Swaps in a minibinder against flagellar FliJ

A lone tryptophan sat amid the binding site on the flagellar protein FliJ from Paenibacillus, on a helix that also presented small hydrophobic side chains, lysines and an aspartate. A 77-residue minibinder met this surface with its first and fourth helices. All structures and binding effects here came from computation, not measurement.

Target sequence: MRGFQYALQKVLDLKTNEKKQAEWILSEAVGDLMTKESQLQQCTADLLHAREELQRHVDARASASSLQVWQQYIAYMESQVDLANERVSAAEANVQNKQGELAVRMTDEKVWTKAREKAEAQFNQQLAAWEQNELDELATVRYHMAAR

Starting binder: MSEFHKLVIAMINLLLLFIEDRRNRRKLRRLMRAVPRMGGRELKREFEELLEEMGREEDDEDTRKIIREFRKMMRAQ

The predicted pose of the binder on its target:
Amino acid sequence: MRGFQYALQKVLDLKTNEKKQAEWILSEAVGDLMTKESQLQQCTADLLHAREELQRHVDARASASSLQVWQQYIAYMESQVDLANERVSAAEANVQNKQGELAVRMTDEKVWTKAREKAEAQFNQQLAAWEQNELDELATVRYHMAAR
Amino acid sequence: MSEFHKLVIAMINLLLLFIEDRRNRRKLRRLMRAVPRMGGRELKREFEELLEEMGREEDDEDTRKIIREFRKMMRAQ
């Protein structure tokens, strides 16, 4: 008699693969968030540096036209930091979305793992009952042969 | 018997491990016994109807997920 052969194994395998795919997609979303955070950190550092340079030009009594050029550059850099912040926020929302999708796939896989476990337990109970019946039939044959 | 018929028998056997309602268990066993004598289209229709009925009645979330997946698989047949 063969061991347990699960007729719906392909369904469990599909659910496992869907979970693995969701894990991969989440990993990519986390990588993207880390990239966006690094870009925000760089933009923020560049803005800080630009503000320090403007202060040095003010202290050195640079021309009004030179200071205006620096102020226009700082306004541009401030807008770039705002955009980088928006990109971080969007990447964070995407990570949360992919975390939710993974949670759904994990729950699905758990249900189908439970289904396989129940099917295997049923098979083992049927096997045990069949083996007991074989032993009882052998005992009956020995009894009848001894009675001869 | 076709691969589709064997698949439906496997699905019914799994449902019998989860469904506790005696009426629905009886319907499942009756359908399983009839499977070898049914054409594919008739079997698909009858099993889809039974899945829909049981899906409306079942309270257990795990059982409902199994029924939902089987309905999805039947639509793909």
């Amino acid at each position: 008699m063969r061991g347990f052969q699960y007729a719906l194994q392909k369904v469990l395998d599909l659910k496992t693969n869907e979970k693995k795919q969701a894990e991969w997609i989440l990993s990519e979303a986390v990588g993207d968030l880390m990239t966006k955070e690094s870009q925000l950190q760089q933009c923020t550092a560049d803005l800080l540096h630009a503000r320090e340079e403007l202060q040095r030009h003010v202290d050195a009594r640079a021309s009004a036209s030179s200071l205006q050029v620096w102020q226009q550059y700082i306004a541009y850099m401030e807008s770039q930091v705002d955009l980088a912040n928006e990109r971080v926020s969007a990447a964070e929302a995407n990570v949360q979305n992919k975390q939710g999708e993974l949670a759904v796939r994990m729950t699905d896989e758990k249900v189908w793992t439970k289904a396989r476990e129940k099917a295997e337990a049923q098979f083992n109970q049927q096997l045990a009952a069949w083996e007991q019946n074989e032993l009882d039939e052998l005992a009956t044959v020995r009894y009848h042969m001894a009675a001869r | 018997m076709s691969e589709f018929h064997k698949l439906v028998i496997a699905m019914i056997n799994l449902l019998l491990l989860f469904i506790e309602d005696r009426r629905n268990r009886r319907k499942l066993r009756r359908l399983m016994r009839a499977v070898p004598r049914m054409g594919g289209r008739e079997l698909k229709r009858e099993f889809e109807e039974l899945l829909e009925e049981m899906g409306r009645e079942e309270d257990d979330e795990d059982t409902r997920k199994i029924i939902r997946e089987f309905r999805k698989m039947m639509r793909a047949q």

Binder L14, I66, E69 and F70 surrounded that tryptophan, target W112. Each mutant was made from and compared with the reference, the best design up to that point.

1. The I66F/F70M mutant was dropped, with far worse predicted binding. On helix 4, I66 had rested against target V111 and W112, and F70 against target L8 and W112. The mutant could not be placed reliably. Moving the aromatic ring one turn along the helix may have spoiled the fit around the tryptophan.

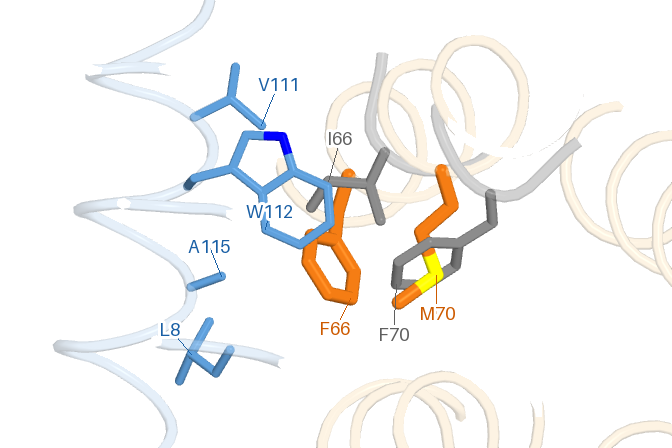
I66F and F70M near target L8, V111 and W112, with old side chains gray, new ones orange and target residues blue. Throughout, dashed lines are the polar contacts of just the one model drawn; the text goes by what most predictions agree on, which may be fewer bonds.

2. In our computational screen, L14A/K65E was predicted to weaken binding greatly. L14 on helix 1 had touched target L8, W112 and A115, while K65 on helix 4 had formed a salt bridge with target D108. No dependable complex emerged. Alanine offered less surface, and glutamate may have repelled the aspartate.

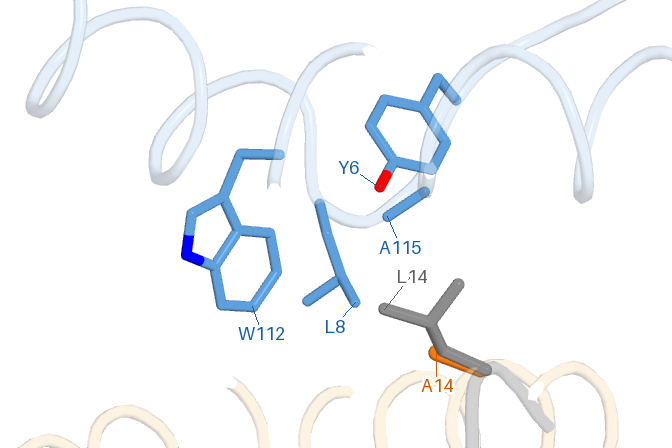
L14A, laid onto the reference pose, near target Y6, L8, W112 and A115.

3. With K65G/E69R on the binder, predicted affinity fell far below the reference. The swaps removed two helix 4 salt bridges, K65 to target D108 and E69 to target K15, and left the binding mode uncertain. Glycine could have loosened the helix, and arginine would have faced a like charge.

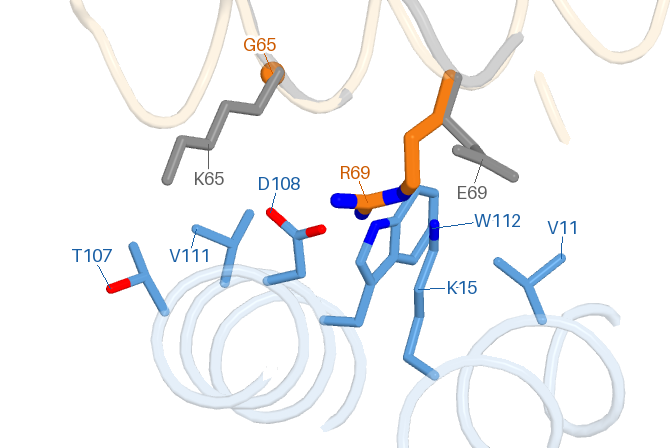
K65G and E69R, laid onto the reference pose, near target K15, D108 and W112.

4. Within the binder, the L7M/E69Q change left modelled affinity about the same and was not kept. L7 on helix 1 had only grazed target L8, and methionine found no lasting contact. Q69 traded the salt bridge to target K15 for a hydrogen bond and lay against target V11 and W112, suggesting that the negative charge was dispensable.

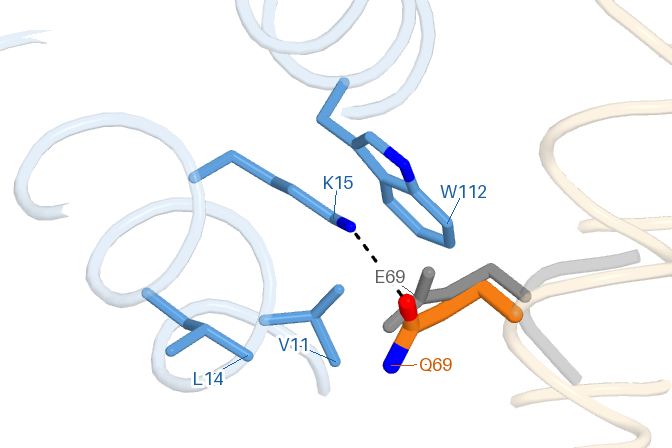
E69Q near target V11, K15 and W112.

5. For F18K/M73I, the model expected binding to fall steeply. F18 on helix 1 had lain across target K114, A115 and K118, and M73 on helix 4 had met target V11. The mutant's placement was unreliable. A ring can lie along the hydrocarbon stems of lysines, whereas another lysine may have been repelled by their tips.

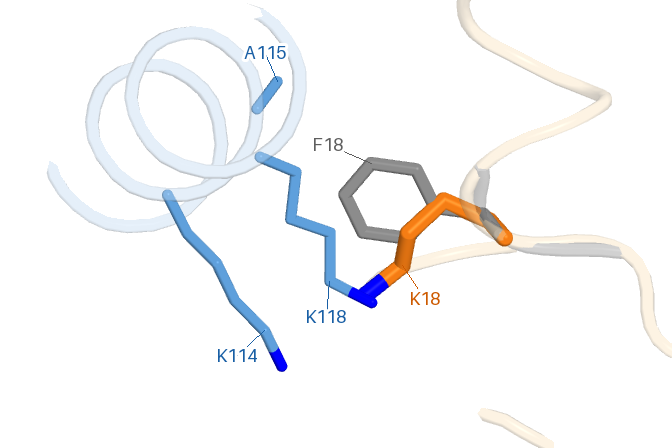
F18K, laid onto the reference pose, near target K114, A115 and K118.

6. The D62E/I66V mutant was discarded, as it was predicted to bind much worse. Both original helix 4 residues had touched target V111, with D62 also forming a salt bridge to target K114. Although each swap changed just one methylene group, no credible pose remained, hinting that side-chain length mattered here.

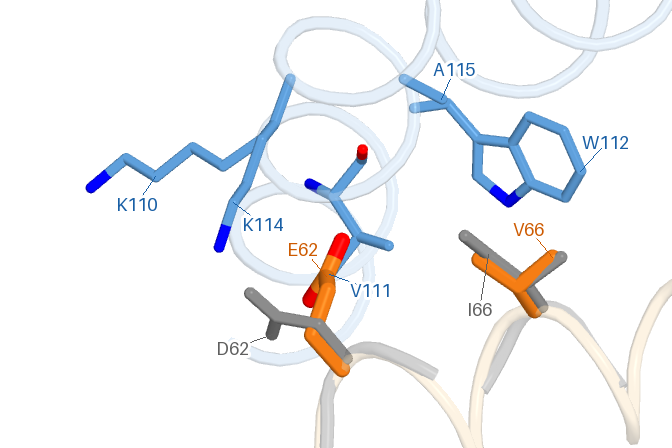
D62E and I66V, laid onto the reference pose, near target V111, W112 and K114.

7. In our screen, L14T/K65I was predicted to strengthen binding, and it became the reference. T14 only brushed target Y6, L8 and A115, where leucine had packed more fully. I65 stayed against target V111 but gave up the salt bridge to D108, and binder L17 lost its backbone hydrogen bond to target K118. Isoleucine plausibly suited the valine, but these contacts did not explain the gain.

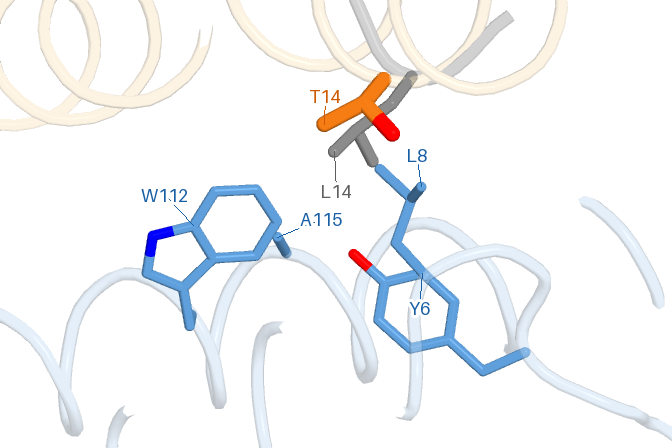
L14T near target Y6, L8, W112 and A115.

8. With I66L/E69L on the binder, computed affinity decreased relative to the reference. L66 kept target V111 but lost W112. L69 touched target D108 and W112, with no polar group to offer K15. Binder D62 shifted its packing from target V111 to K114, and binder M73 reached the tryptophan, apparently without making up the loss.

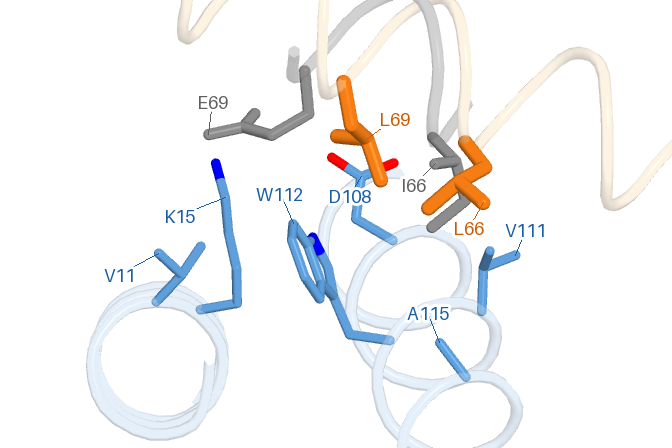
I66L and E69L near target K15, D108, V111 and W112.

9. Within the binder, the F18Y/F70Y change sharply decreased predicted affinity. The phenylalanines had covered two target patches, one around A115 and the other at L8 and W112, and no trustworthy arrangement was found for the tyrosines. Burying a hydroxyl without a partner may have been costly at either position.

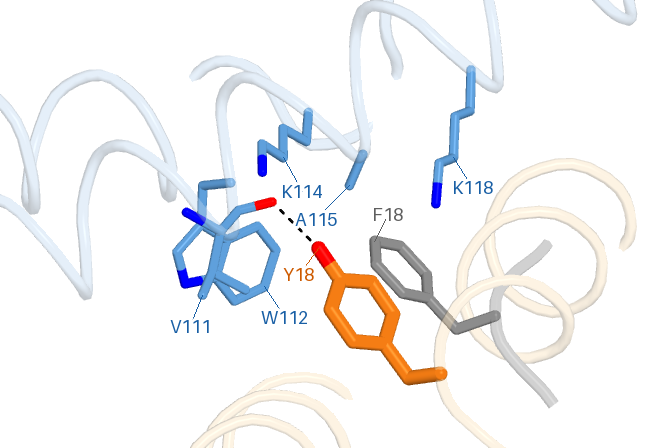
F18Y near target K114, A115 and K118.

10. For D62L/I66L, the model expected binding to fall. Both leucines preserved the old packing partners, but the salt bridge to target K114 disappeared. Binder E69 also lost its packing against target K15 and sat near the like-charged D108. These costs may have outweighed a new hydrogen bond from binder T14 to target Y6.

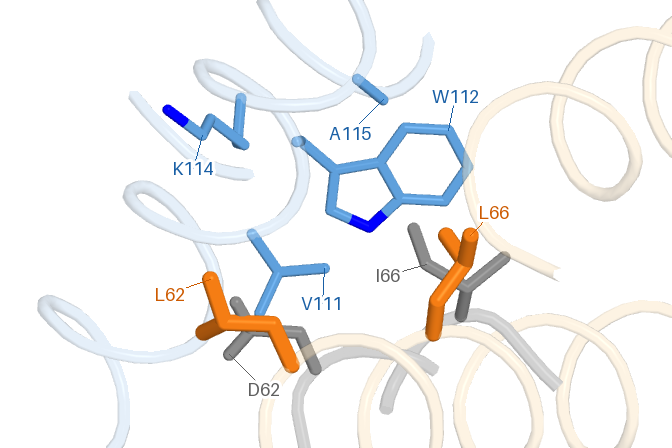
D62L and I66L near target V111, W112 and K114.

11. The L17T/D62R mutant was dropped, its computed binding far worse. L17 on helix 1 had spanned target K118, A119 and Q122, whereas threonine reached only K118, adding a backbone hydrogen bond to it. R62 still touched target V111 but could not pair with K114. Reduced coverage and reversed charge were both plausible causes.

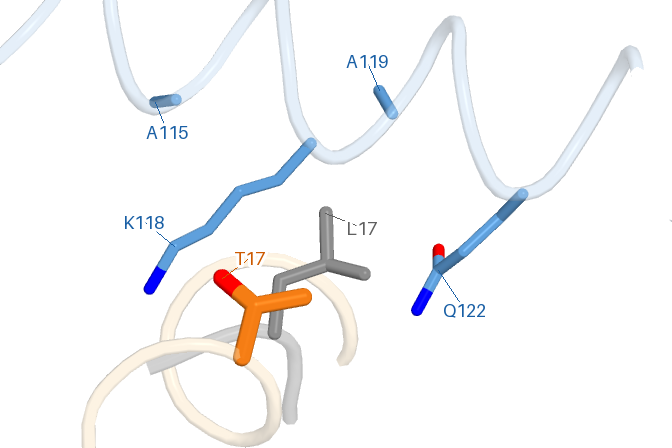
L17T near target K118, A119 and Q122.

12. In our screen, I65Y/E69Q was predicted to leave binding about unchanged, so the reference stood. Y65 retained target V111 and added hydrogen bonds to D108 and W112. Q69 again replaced the salt bridge to target K15 with a hydrogen bond, and binder T14 gained one to target Y6. The extra polar contacts perhaps only repaid the cost of shedding water.

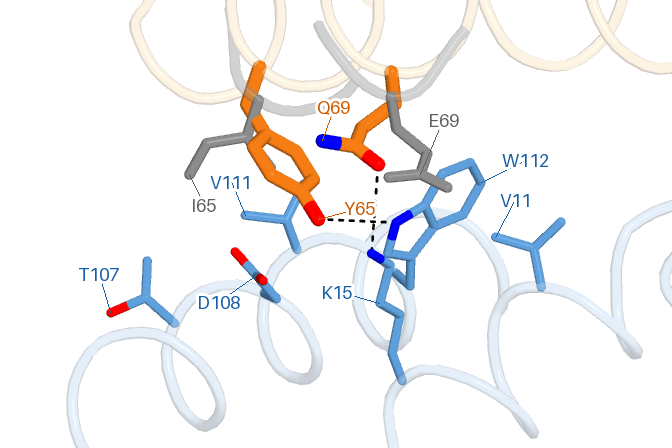
I65Y and E69Q near target K15, D108, V111 and W112.

13. With A10I/T14A on the binder, predicted affinity dropped far below the reference. A10 on helix 1 had nestled against target L8, with T14 lightly touching the same loop. The mutant settled into no convincing position. Isoleucine may have crowded the loop, while alanine removed a hydroxyl able to reach target Y6.

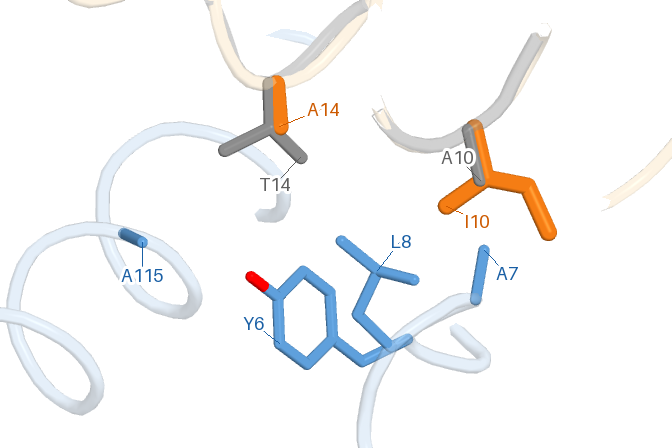
A10I and T14A, laid onto the reference pose, near target Y6, A7 and L8.

14. Within the binder, the A10N/I66Y change greatly decreased modelled affinity. Larger side chains replaced those that had fitted against target L8 and against target V111 and W112. Crowding at either spot was a reasonable guess, but the complex was too uncertain to show new contacts.

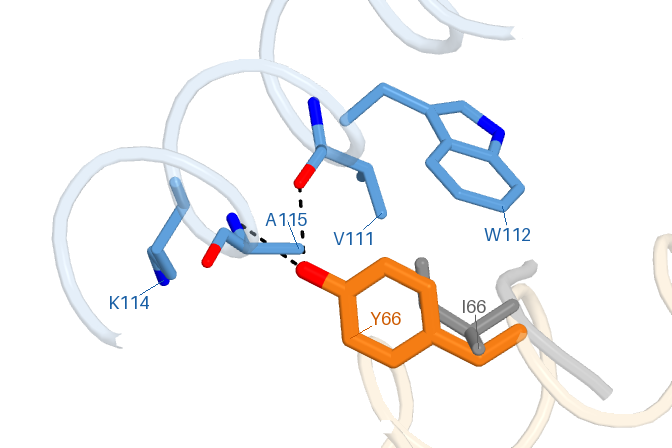
I66Y near target V111, W112, K114 and A115.

15. For E69T/F70L, the model expected binding to rise, and this mutant became the reference. T69 gave up target K15 and hydrogen-bonded to W112 while still resting against it. L70 kept target W112 but released L8. Binder T14 now touched the tryptophan and hydrogen-bonded to target Y6, and binder I65 reached target D108. Together, the smaller side chains may have let both helices seat more closely.

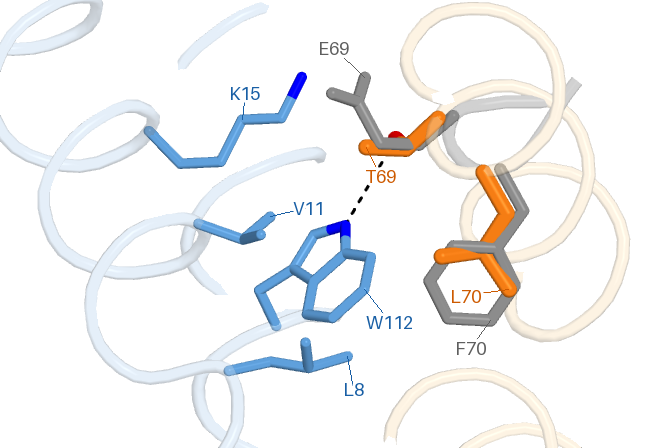
E69T and F70L near target L8, K15 and W112.

16. The L17R/L70V mutant brought no clear predicted gain or loss and was not carried forward. R17 covered target K118 and A119 as leucine had, adding a backbone hydrogen bond to K118 and a hydrogen bond to Q122. Its long stem probably stood in for leucine. V70 still met target W112, but binder T14 lost its bond to target Y6.

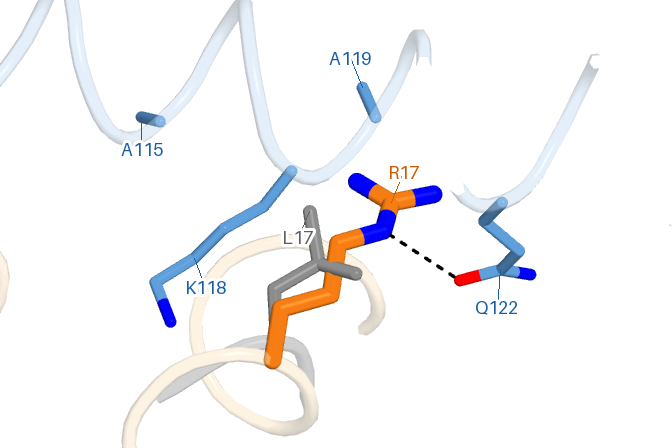
L17R near target K118, A119 and Q122.

17. In our screen, T14L/I65H was predicted to weaken binding severely. Leucine touched target L8, W112 and A115 but could not hydrogen-bond to Y6. H65 kept target V111 and lost D108. Binder T69 also lost its hydrogen bond to target W112, and binder F18 slipped off target K114, suggesting that the swaps disturbed the seating of both helices.

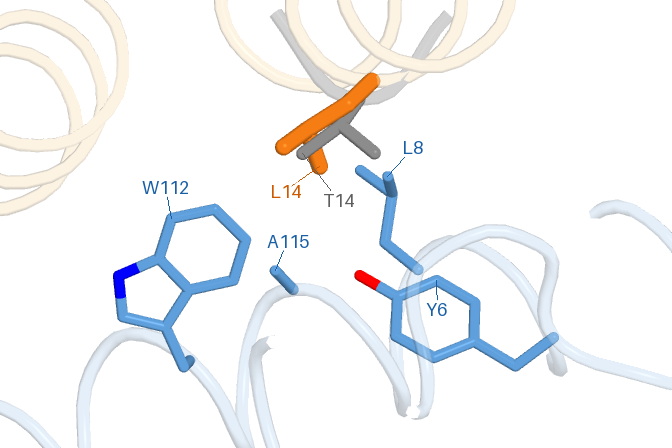
T14L near target Y6, L8, W112 and A115.

18. With A10M/F18L on the binder, computed affinity was far lower than for the reference. M10 met target A7 instead of L8, and L18 retained target K118 but lost K114 and A115. Binder T14 lost its bond to target Y6 and its contact with W112, and binder I65 left target D108. Added bulk at the loop, loss of the ring, or both may have shifted the binder.

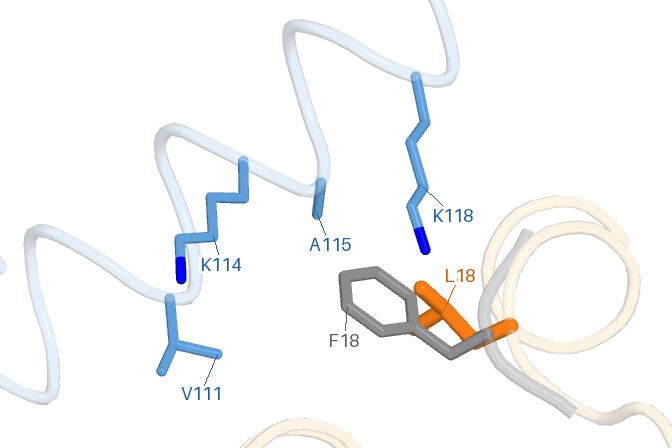
F18L near target K114, A115 and K118.

The best design overall was mutant 15, which carried L14T, K65I, E69T and F70L. It was predicted to bind far better than the starting binder, and its interface was modelled with confidence.

Final binder: MSEFHKLVIAMINTLLLFIEDRRNRRKLRRLMRAVPRMGGRELKREFEELLEEMGREEDDEDTRIIIRTLRKMMRAQ

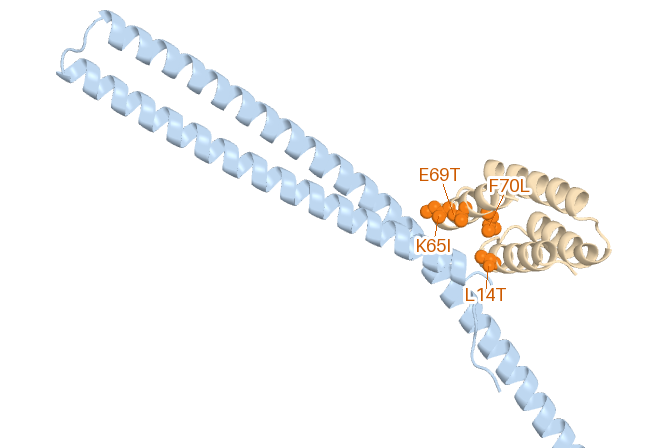
The final complex, with the target pale blue, the binder pale orange and side chains that differ from the start as orange spheres.

The predictions favored a binder that enclosed target W112 with modestly sized side chains: T14, I66, T69 and L70. The threonines combined packing with hydrogen bonds, T14 to target Y6 and T69 to the tryptophan itself. Along helix 4, the preferred design also placed I65 against target D108 and V111, D62 in a salt bridge with target K114, and M73 against target V11. Along helix 1, it kept a small A10 beside target L8, the F18 ring across target K114, A115 and K118, and a side chain at 17 long enough to reach target A119 and Q122, either leucine or arginine. The salt bridges to target K15 and D108 could be given up.

The predictions disfavored mutants that enlarged binder A10, put alanine at 14, replaced F18, D62 or I66 even conservatively, or reversed the starting charge at 62, 65 or 69. Because every swap came paired with another, these single-position preferences remained inferences.